# Residue swaps in a nanobody designed against a DUF1330 protein

The target was a DUF1330 domain-containing protein from Gammaproteobacteria.

Target sequence: MEHQQPAYFIFDTQIIDIERLQPYLSQVKETYEAFGGKMLVQGGALEVFEGQAPQGNIVILQFDSMQAAQGWYASDAYQAIVRYRHSCSQANGWLVQGLTAISA

Starting nanobody, numbered sequentially along the chain: EVQLVESGGGVVQPGRSLRLSCAASGFTISHHQMHWVRQAPGKGLEWIGNINVFGGLMYNPSLKSLVTISRDDSTNTLYLQMNSLRAEDTAIYYCARAPGRNLKGAYWGKGTLVTVSS

Backbone model:
């Protein structure tokens, strides 16, 4: 099969103090880029059309596959810094498989 | 020493606009998620909206056409612009610092009363 389905990590994050989160923020990009990850959304303006608003800010990371996203989350590099995020924020995080990518 | 002081409330005629201010001290306002919340007489708290640590805005959908939240980092002040005020907008208006919309662990101001009356 030649189809490739992207994957999205989606977080609703409640940050206590962004200054305390800086060790995580300064290092996290290298960790997900190593797995081909791309930041699509980080705390952008949000309009509620239906249902309940999220608790905090929305973050969306795109990966080329579920396996790449899972590999990133489980990686030694990411796990070494995730404790900073856990110590000063709370989040719900979901990994969702996307539809087949459109070839250019 | 976190302190939030709201101002700008008062009596205003229906159909008019009003801007409320929330002066913050003891912390840098742009480092935290900041909220506006109101409580009408005899009612529970109603969340109006917030500005997150990245500057993103989110509003209660029932109020989004009536309100605008902004922040001035140079004066460490949060603002609520309210337009086309109605009698049902009569309430005590609070600003709050909390990481989430549920306001768990929030720091609250003392509030400012807005009365919309002809």
């Amino acid at each position: 099969m030649e189809h490739q389905q992207p994957a999205y990590f989606i977080f609703d994050t409640q940050i206590i103090d962004i200054e305390r989160l800086q060790p995580y923020l300064s290092q996290v990009k290298e960790t997900y880029e190593a797995f081909g990850g791309k930041m699509l959304v980080q705390g952008g303006a949000l309009e509620v059309f239906e249902g309940q608003a999220p608790q905090g800010n929305i973050v969306i990371l795109q990966f080329d596959s579920m396996q790449a996203a899972q590999g990133w989350y489980a990686s030694d590099a990411y796990q070494a810094i995730v404790r900073y995020r856990h110590s000063c924020s709370q989040a719900n995080g979901w990994l969702v498989q996307g539809l087949t990518a459109i070839s250019a | 020493e976190v302190q939030l002081v709201e101002s700008g409330g008062g009596v205003v005629q229906p159909g008019r606009s009003l801007r409320l201010s929330c002066a913050a001290s003891g912390f840098t306002i742009s480092h935290h998620q900041m909220h506006w919340v109101r409580q009408a007489p005899g009612k529970g708290l109603e969340w109006i909206g917030n500005i997150n640590v990245f500057g993103g805005l989110m509003y209660n959908p029932s109020l989004k056409s009536l309100v605008t939240i902004s922040r001035d980092d140079s004066t460490n002040t949060l603002y609520l612009q309210m337009n086309s005020l109605r009698a049902e907008d009569t309430a005590i208006y609070y600003c709050a610092r909390a990481p989430g919309r549920n306001l768990k662990g929030a720091y609250w101001g003392k509030g400012t009363l807005v009365t919309v009356s002809s």

All structures and binding changes described here were predicted by computation, not observed experimentally.

## Design 1: G56->V

The swap G56->V, in the binder's CDR2 loop, made predicted binding far weaker than that of the starting design. The glycine had formed a backbone-to-backbone hydrogen bond with target G43, whereas the valine variant could not be placed reliably on the target. Glycine probably allowed a close approach or a backbone turn that a side chain would hinder.

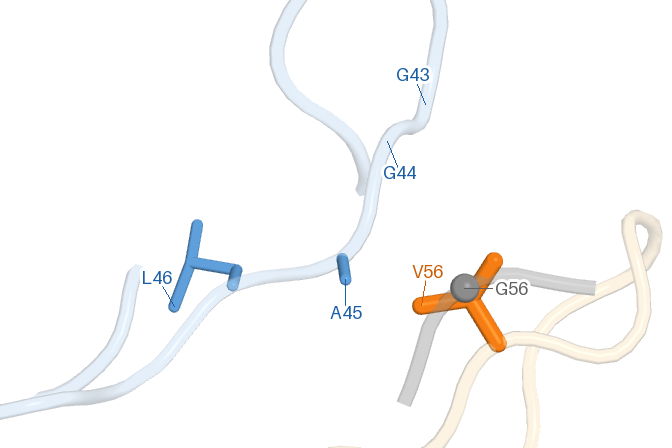
Binder G56->V beside target G43, G44, A45 and L46, with the old residue in gray, the new side chain in orange and target residues in blue. Here and below, any dashes link polar atoms that lie close in one sampled model; a bond that most other predictions lack is treated as absent in the text.

## Design 2: F54->Q and G100->N

Pairing F54->Q in CDR2 with G100->N in CDR3 was computed to be highly unfavorable relative to the start. Binder F54 had rested against target I15, I18, Q42, G43 and N57, and the variant gave no dependable complex. A polar amide is plausibly a poor substitute for an aromatic ring beside isoleucines, although the effects of the two swaps could not be separated.

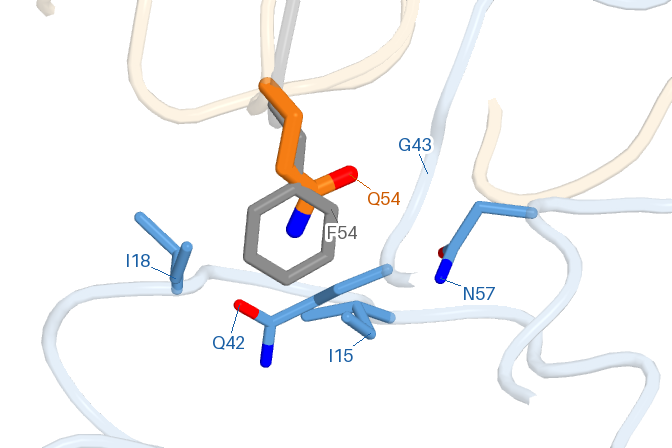
Binder F54->Q, laid onto the earlier design's pose, among target I15, I18, Q42, G43 and N57.

## Design 3: G100->Q

With G100->Q alone in CDR3, the design underperformed the starting nanobody in silico. The glycine had only grazed target Q14 and Q55, while glutamine packed against both. The added contact did not explain the decline, which may instead reflect a need for glycine's flexibility in this loop.

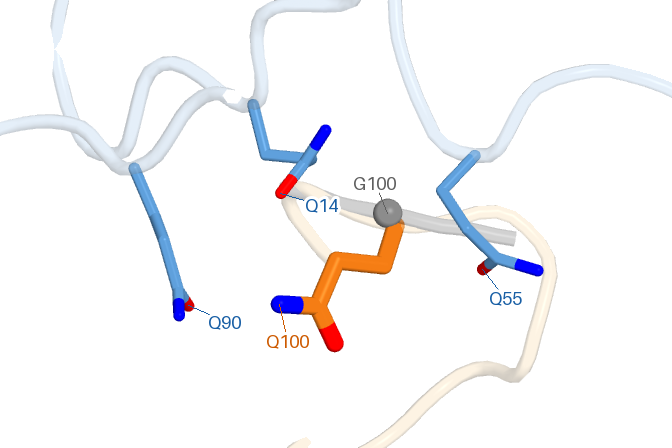
Binder G100->Q near target Q14, Q55 and Q90.

## Design 4: M58->F

The CDR2 swap M58->F was far inferior to the start by the score. Methionine had lain against a nonpolar patch formed by target L46, V48, A53 and P54. Phenylalanine preserved the hydrophobic character, yet no trustworthy binding mode emerged, suggesting that the patch accommodated a slender, flexible chain better than a rigid ring.

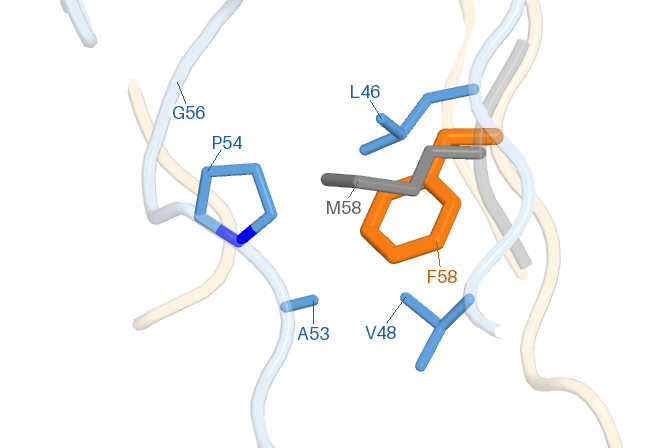
Binder M58->F with target L46, V48, A53 and P54.

## Design 5: M58->H and G105->P

Predicted binding was much weaker than at the start when M58->H in CDR2 was combined with G105->P in CDR3. Binder M58 had covered the nonpolar patch, whereas G105 had made no persistent target contact. The variant's position on the target was uncertain. A polar ring may have suited the patch poorly, and proline may also have distorted CDR3.

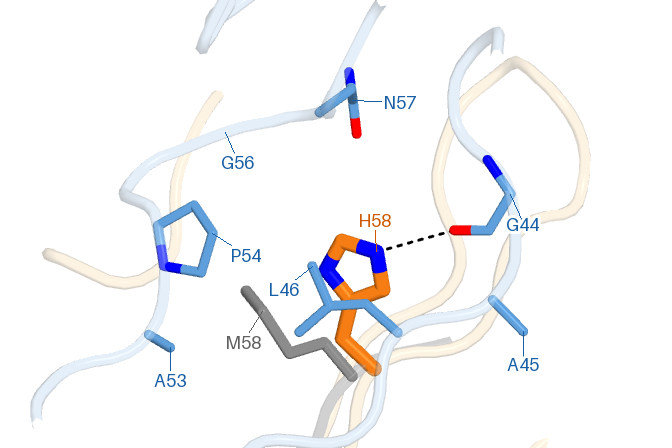
Binder M58->H amid target residues including L46, A53 and P54.

## Design 6: G56->M and G100->S

A design carrying G56->M in CDR2 and G100->S in CDR3 greatly underperformed the start in silico. Binder G56 had hydrogen-bonded to target G43, and G100 had brushed target Q14 and Q55, but no reliable complex was available to show the new contacts. Replacing either glycine alone had already been unfavorable, so crowding or lost backbone freedom at either site could have contributed.

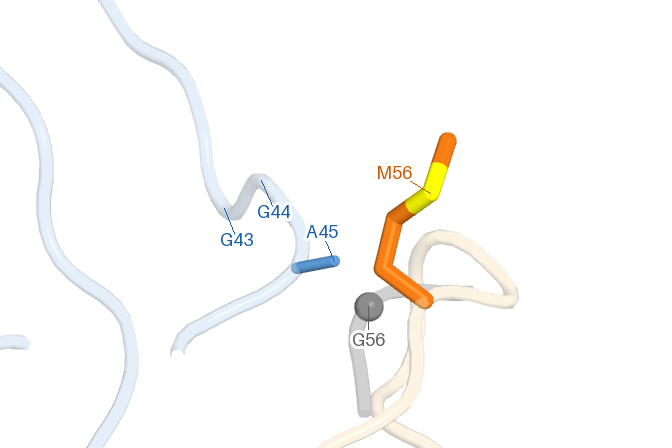
Binder G56->M next to target G43, G44 and A45.

## Design 7: P99->L and R101->N

Together, the CDR3 swaps P99->L and R101->N left predicted binding essentially unchanged, and the start remained the best design so far. Leucine retained proline's packing against target Q14 and I16. Arginine's side chain had hydrogen-bonded to the backbone of target A53 and P54; asparagine reached that of target P54 and G56 instead, and the main-chain pairing with target Q55 persisted.

In CDR1, binder H31 and H32 lost their hydrogen bonds to target I18 and I16, respectively, and H32 no longer lay against target D17. Those losses either cost little or were offset.

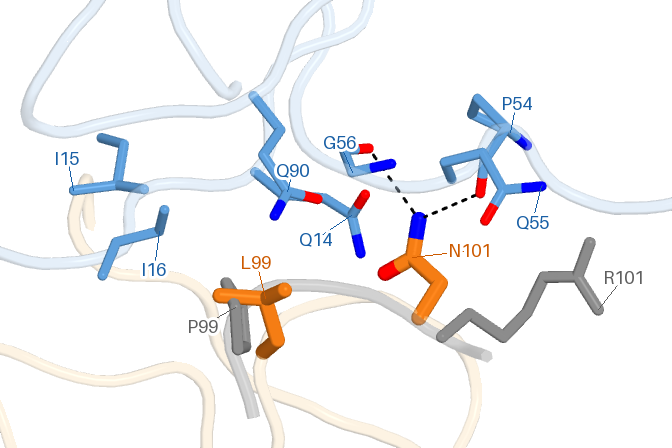
Binder R101->N and P99->L with target Q14, I16, P54, Q55 and G56.

## Design 8: Q33->L and R101->I

Combining Q33->L in CDR1 with R101->I in CDR3 gave a design inferior to the start by the score. Leucine lost glutamine's hydrogen bond to the backbone of target Q55. Isoleucine kept the packing against target A53 and Q55 and the main-chain bonds to Q55, but could not reproduce arginine's side-chain hydrogen bonds.

Binder H31 and H32 lost the same contacts as in design 7, while H31 gained a hydrogen bond to target E19. Depriving the target backbone of polar partners may have mattered, though neither swap was isolated.

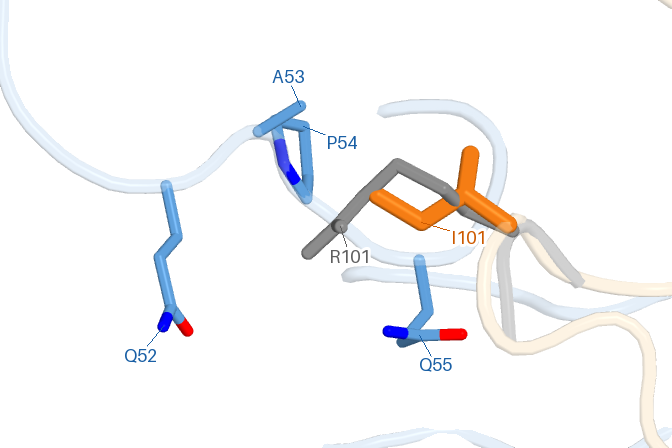
Binder R101->I alongside target Q52, A53, P54 and Q55.

## Design 9: H31->I

In CDR1, H31->I was computed to be unfavorable compared with the start. Isoleucine still lay against target I18 and E19, but the backbone hydrogen bond to I18 disappeared. Binder H32 also lost its contacts with target I16 and D17, and binder F54 parted from target I18. The branched side chain may thus have unsettled its neighbors in both CDR1 and CDR2.

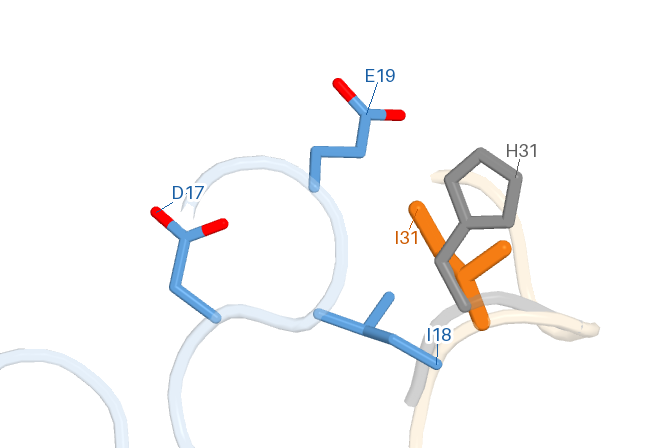
Binder H31->I facing target D17, I18 and E19.

## Design 10: H32->Y and M58->L

The swaps H32->Y in CDR1 and M58->L in CDR2 left predicted binding far weaker than at the start. Tyrosine merely skimmed target I16, where histidine had bonded to the backbone and leaned on neighboring D17. Leucine reached target L46 and A53 but no longer V48 or P54.

Binder H31 gave up its backbone bond to target I18 and exchanged packing against target E19 for a hydrogen bond, while framework W47 lost contact with target A53. A poorer fit at either swapped position could have been responsible.

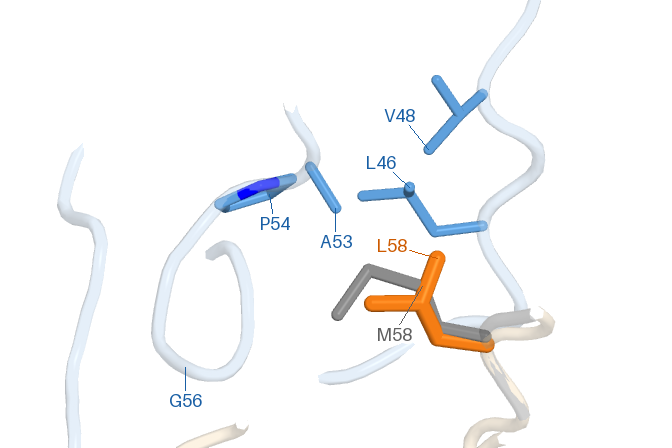
Binder M58->L near target L46, V48, A53 and P54.

## Design 11: R101->Y

The single CDR3 swap R101->Y underperformed the start in silico by a wide margin. Tyrosine packed along target A53, P54 and Q55, keeping the hydrogen bond to A53 and the main-chain pairing with Q55. It lost the bond to target P54 and a further backbone bond to Q55, and binder H31 and H32 changed as in design 8.

Only the asparagine replacement had preserved both the bond to target P54 and predicted binding. This hinted that the bond was useful, although asparagine had been accompanied by another swap.

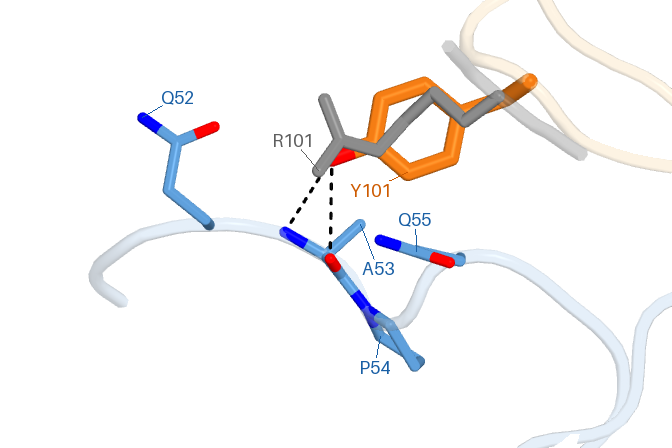
Binder R101->Y beside target Q52, A53, P54 and Q55.

## Design 12: M58->H

On its own, M58->H in CDR2 was computed to be strongly unfavorable against the start. Whereas methionine had fitted against target L46, V48, A53 and P54, histidine yielded no convincing bound arrangement. This swap was therefore sufficient for a decline like that of design 5, without G105->P. As with phenylalanine, a ring appeared ill suited to the patch.

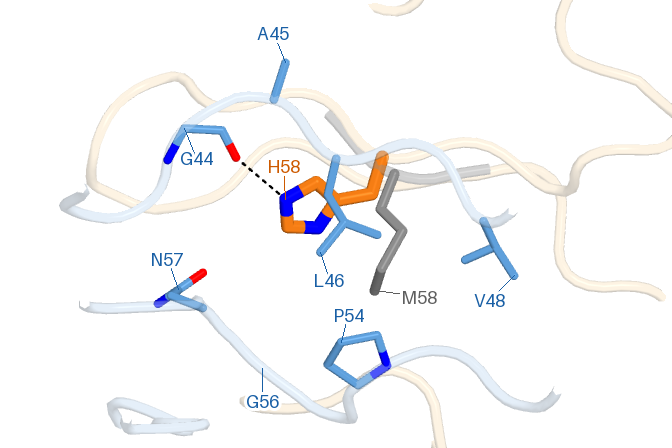
Binder M58->H among target residues including L46, V48 and P54.

## Design 13: Q33->G and Y59->F

The design with Q33->G in CDR1 and Y59->F in CDR2 outperformed the start in silico and became the best design so far, so both swaps were carried forward. Glycine gave up the hydrogen bond to the backbone of target Q55 and made no lasting contact. Phenylalanine, like tyrosine, only brushed target L46 and V48. Binder W47 lost its packing against target A53, and R101 lost a backbone bond to target Q55.

These contacts did not account for the gain, and neither swap could be credited alone. The hydrogen bond made by binder Q33 was nonetheless dispensable in this setting.

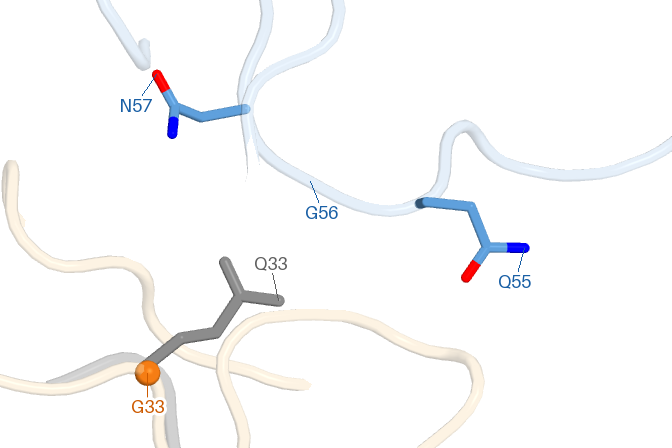
Binder Q33->G near target Q55, G56 and N57.

## Design 14: P99->I and N102->D

Adding P99->I and N102->D to CDR3 produced a design far inferior by the score to design 13. Isoleucine still met target Q14 and I16, and aspartate retained asparagine's packing and backbone hydrogen bond with target Q55. The contacts thus offered no explanation. Possible causes included the new negative charge and a change in loop shape when proline gave way to a beta-branched residue.

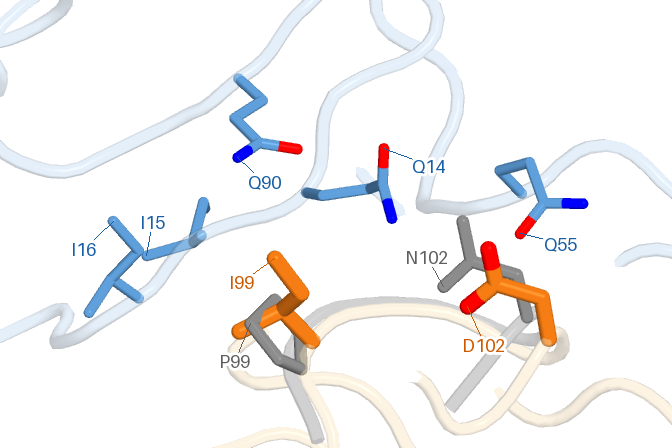
Binder P99->I and N102->D with target Q14, I16 and Q55.

## Design 15: G56->D and P99->A

With G56->D in CDR2 and P99->A in CDR3, predicted binding was much weaker than for design 13. In that design, binder G56 had lightly touched target G43, G44 and A45, and P99 had rested against target Q14 and I16. The variant could not be positioned with confidence. Every design replacing binder G56 had behaved this way, which pointed to the glycine, although alanine may have contributed.

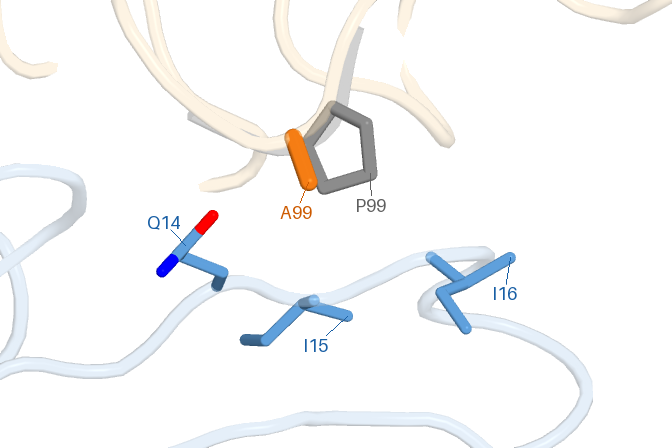
Binder P99->A, superimposed on the earlier design's pose, beside target Q14, I15 and I16.

## Design 16: L57->W

The CDR2 swap L57->W made predicted binding stronger than in design 13 and was carried forward into the new best design so far. Tryptophan kept the backbone-to-backbone hydrogen bond with target L46 and added packing against target A45. Framework W47 also regained contact with target A53. The broad indole ring probably covered surface beside the small alanine that leucine had left open, without disturbing the backbone pairing.

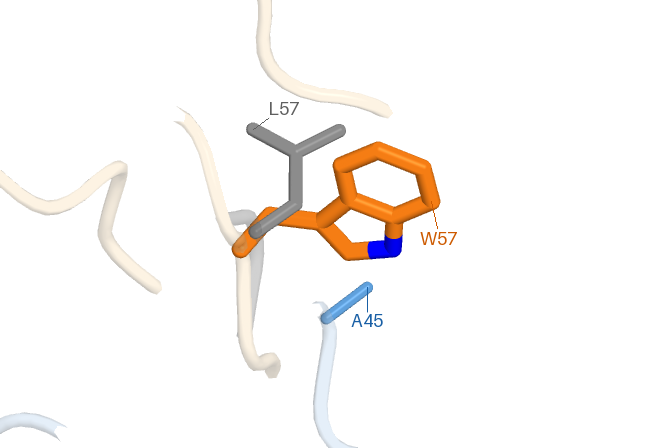
Binder L57->W next to target A45.

## Design 17: P99->I and N102->D

Applied to design 16, the CDR3 pair P99->I and N102->D was computed to be highly unfavorable and was not kept. Isoleucine maintained the packing against target Q14 and I16. Aspartate kept the packing and backbone bond with target Q55 but lost the side-chain hydrogen bond that asparagine made in this background. Binder R101 regained a backbone bond to target Q55, while H31 and H32 lost the same contacts as in design 7.

Aspartate lacks asparagine's hydrogen-bond donor, which may have mattered here. However, the pair had also fared badly in design 14 without these losses, so charge or loop shape remained plausible causes.

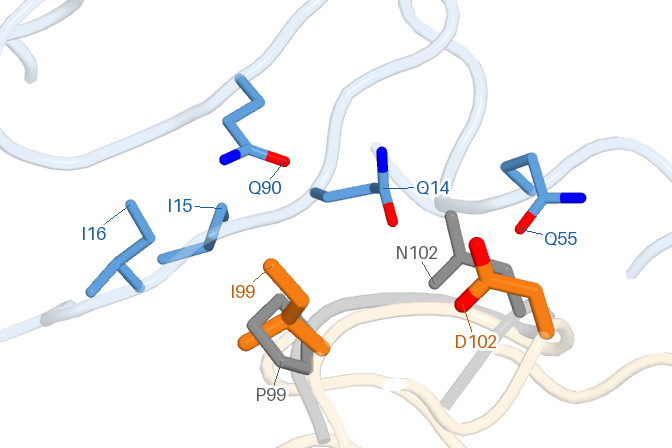
Binder P99->I and N102->D near target Q14, I15, I16, Q55 and Q90.

## Final design: Q33->G, L57->W and Y59->F

Design 16 was the best overall and was superior to the start by the score. Its interface was predicted with moderate confidence.

Final sequence: EVQLVESGGGVVQPGRSLRLSCAASGFTISHHGMHWVRQAPGKGLEWIGNINVFGGWMFNPSLKSLVTISRDDSTNTLYLQMNSLRAEDTAIYYCARAPGRNLKGAYWGKGTLVTVSS

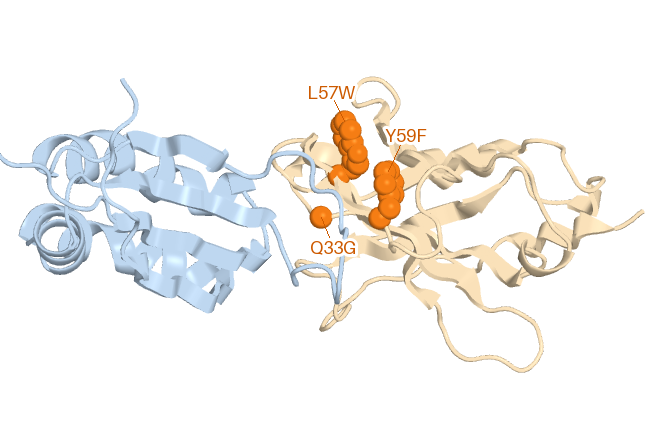
The whole final complex, with the target in pale blue, the binder in pale orange and the side chains that differ from the start as orange spheres.

The predictions favored a binder whose CDR2 combined hydrogen bonds to the target backbone with closely fitted nonpolar packing. This meant an aromatic F54 beside target I15 and I18, glycine at binder position 56, a broad W57 over target A45, and a flexible M58 against target L46, A53 and P54. Binder G33 and F59 were favored as a pair, despite making little contact.

In CDR3, the predictions favored P99 against target Q14 and I16, glycine at 100, a hydrogen-bond donor at 101 able to reach the backbone of target P54, and a neutral amide at 102 beside target Q55. Binder L99 and N101 were tolerated together. In CDR1, histidines at 31 and 32 engaged target I16 through E19. Binder W47, N52, V53, P61 and K64, the last forming a salt bridge with target E47, also lined the modelled interface but were never varied.

The changes to avoid, according to the predictions, were a side chain at binder position 56, a ring at 58, isoleucine at 31, glutamine at 100, tyrosine at 101, and the combination of P99->I with N102->D.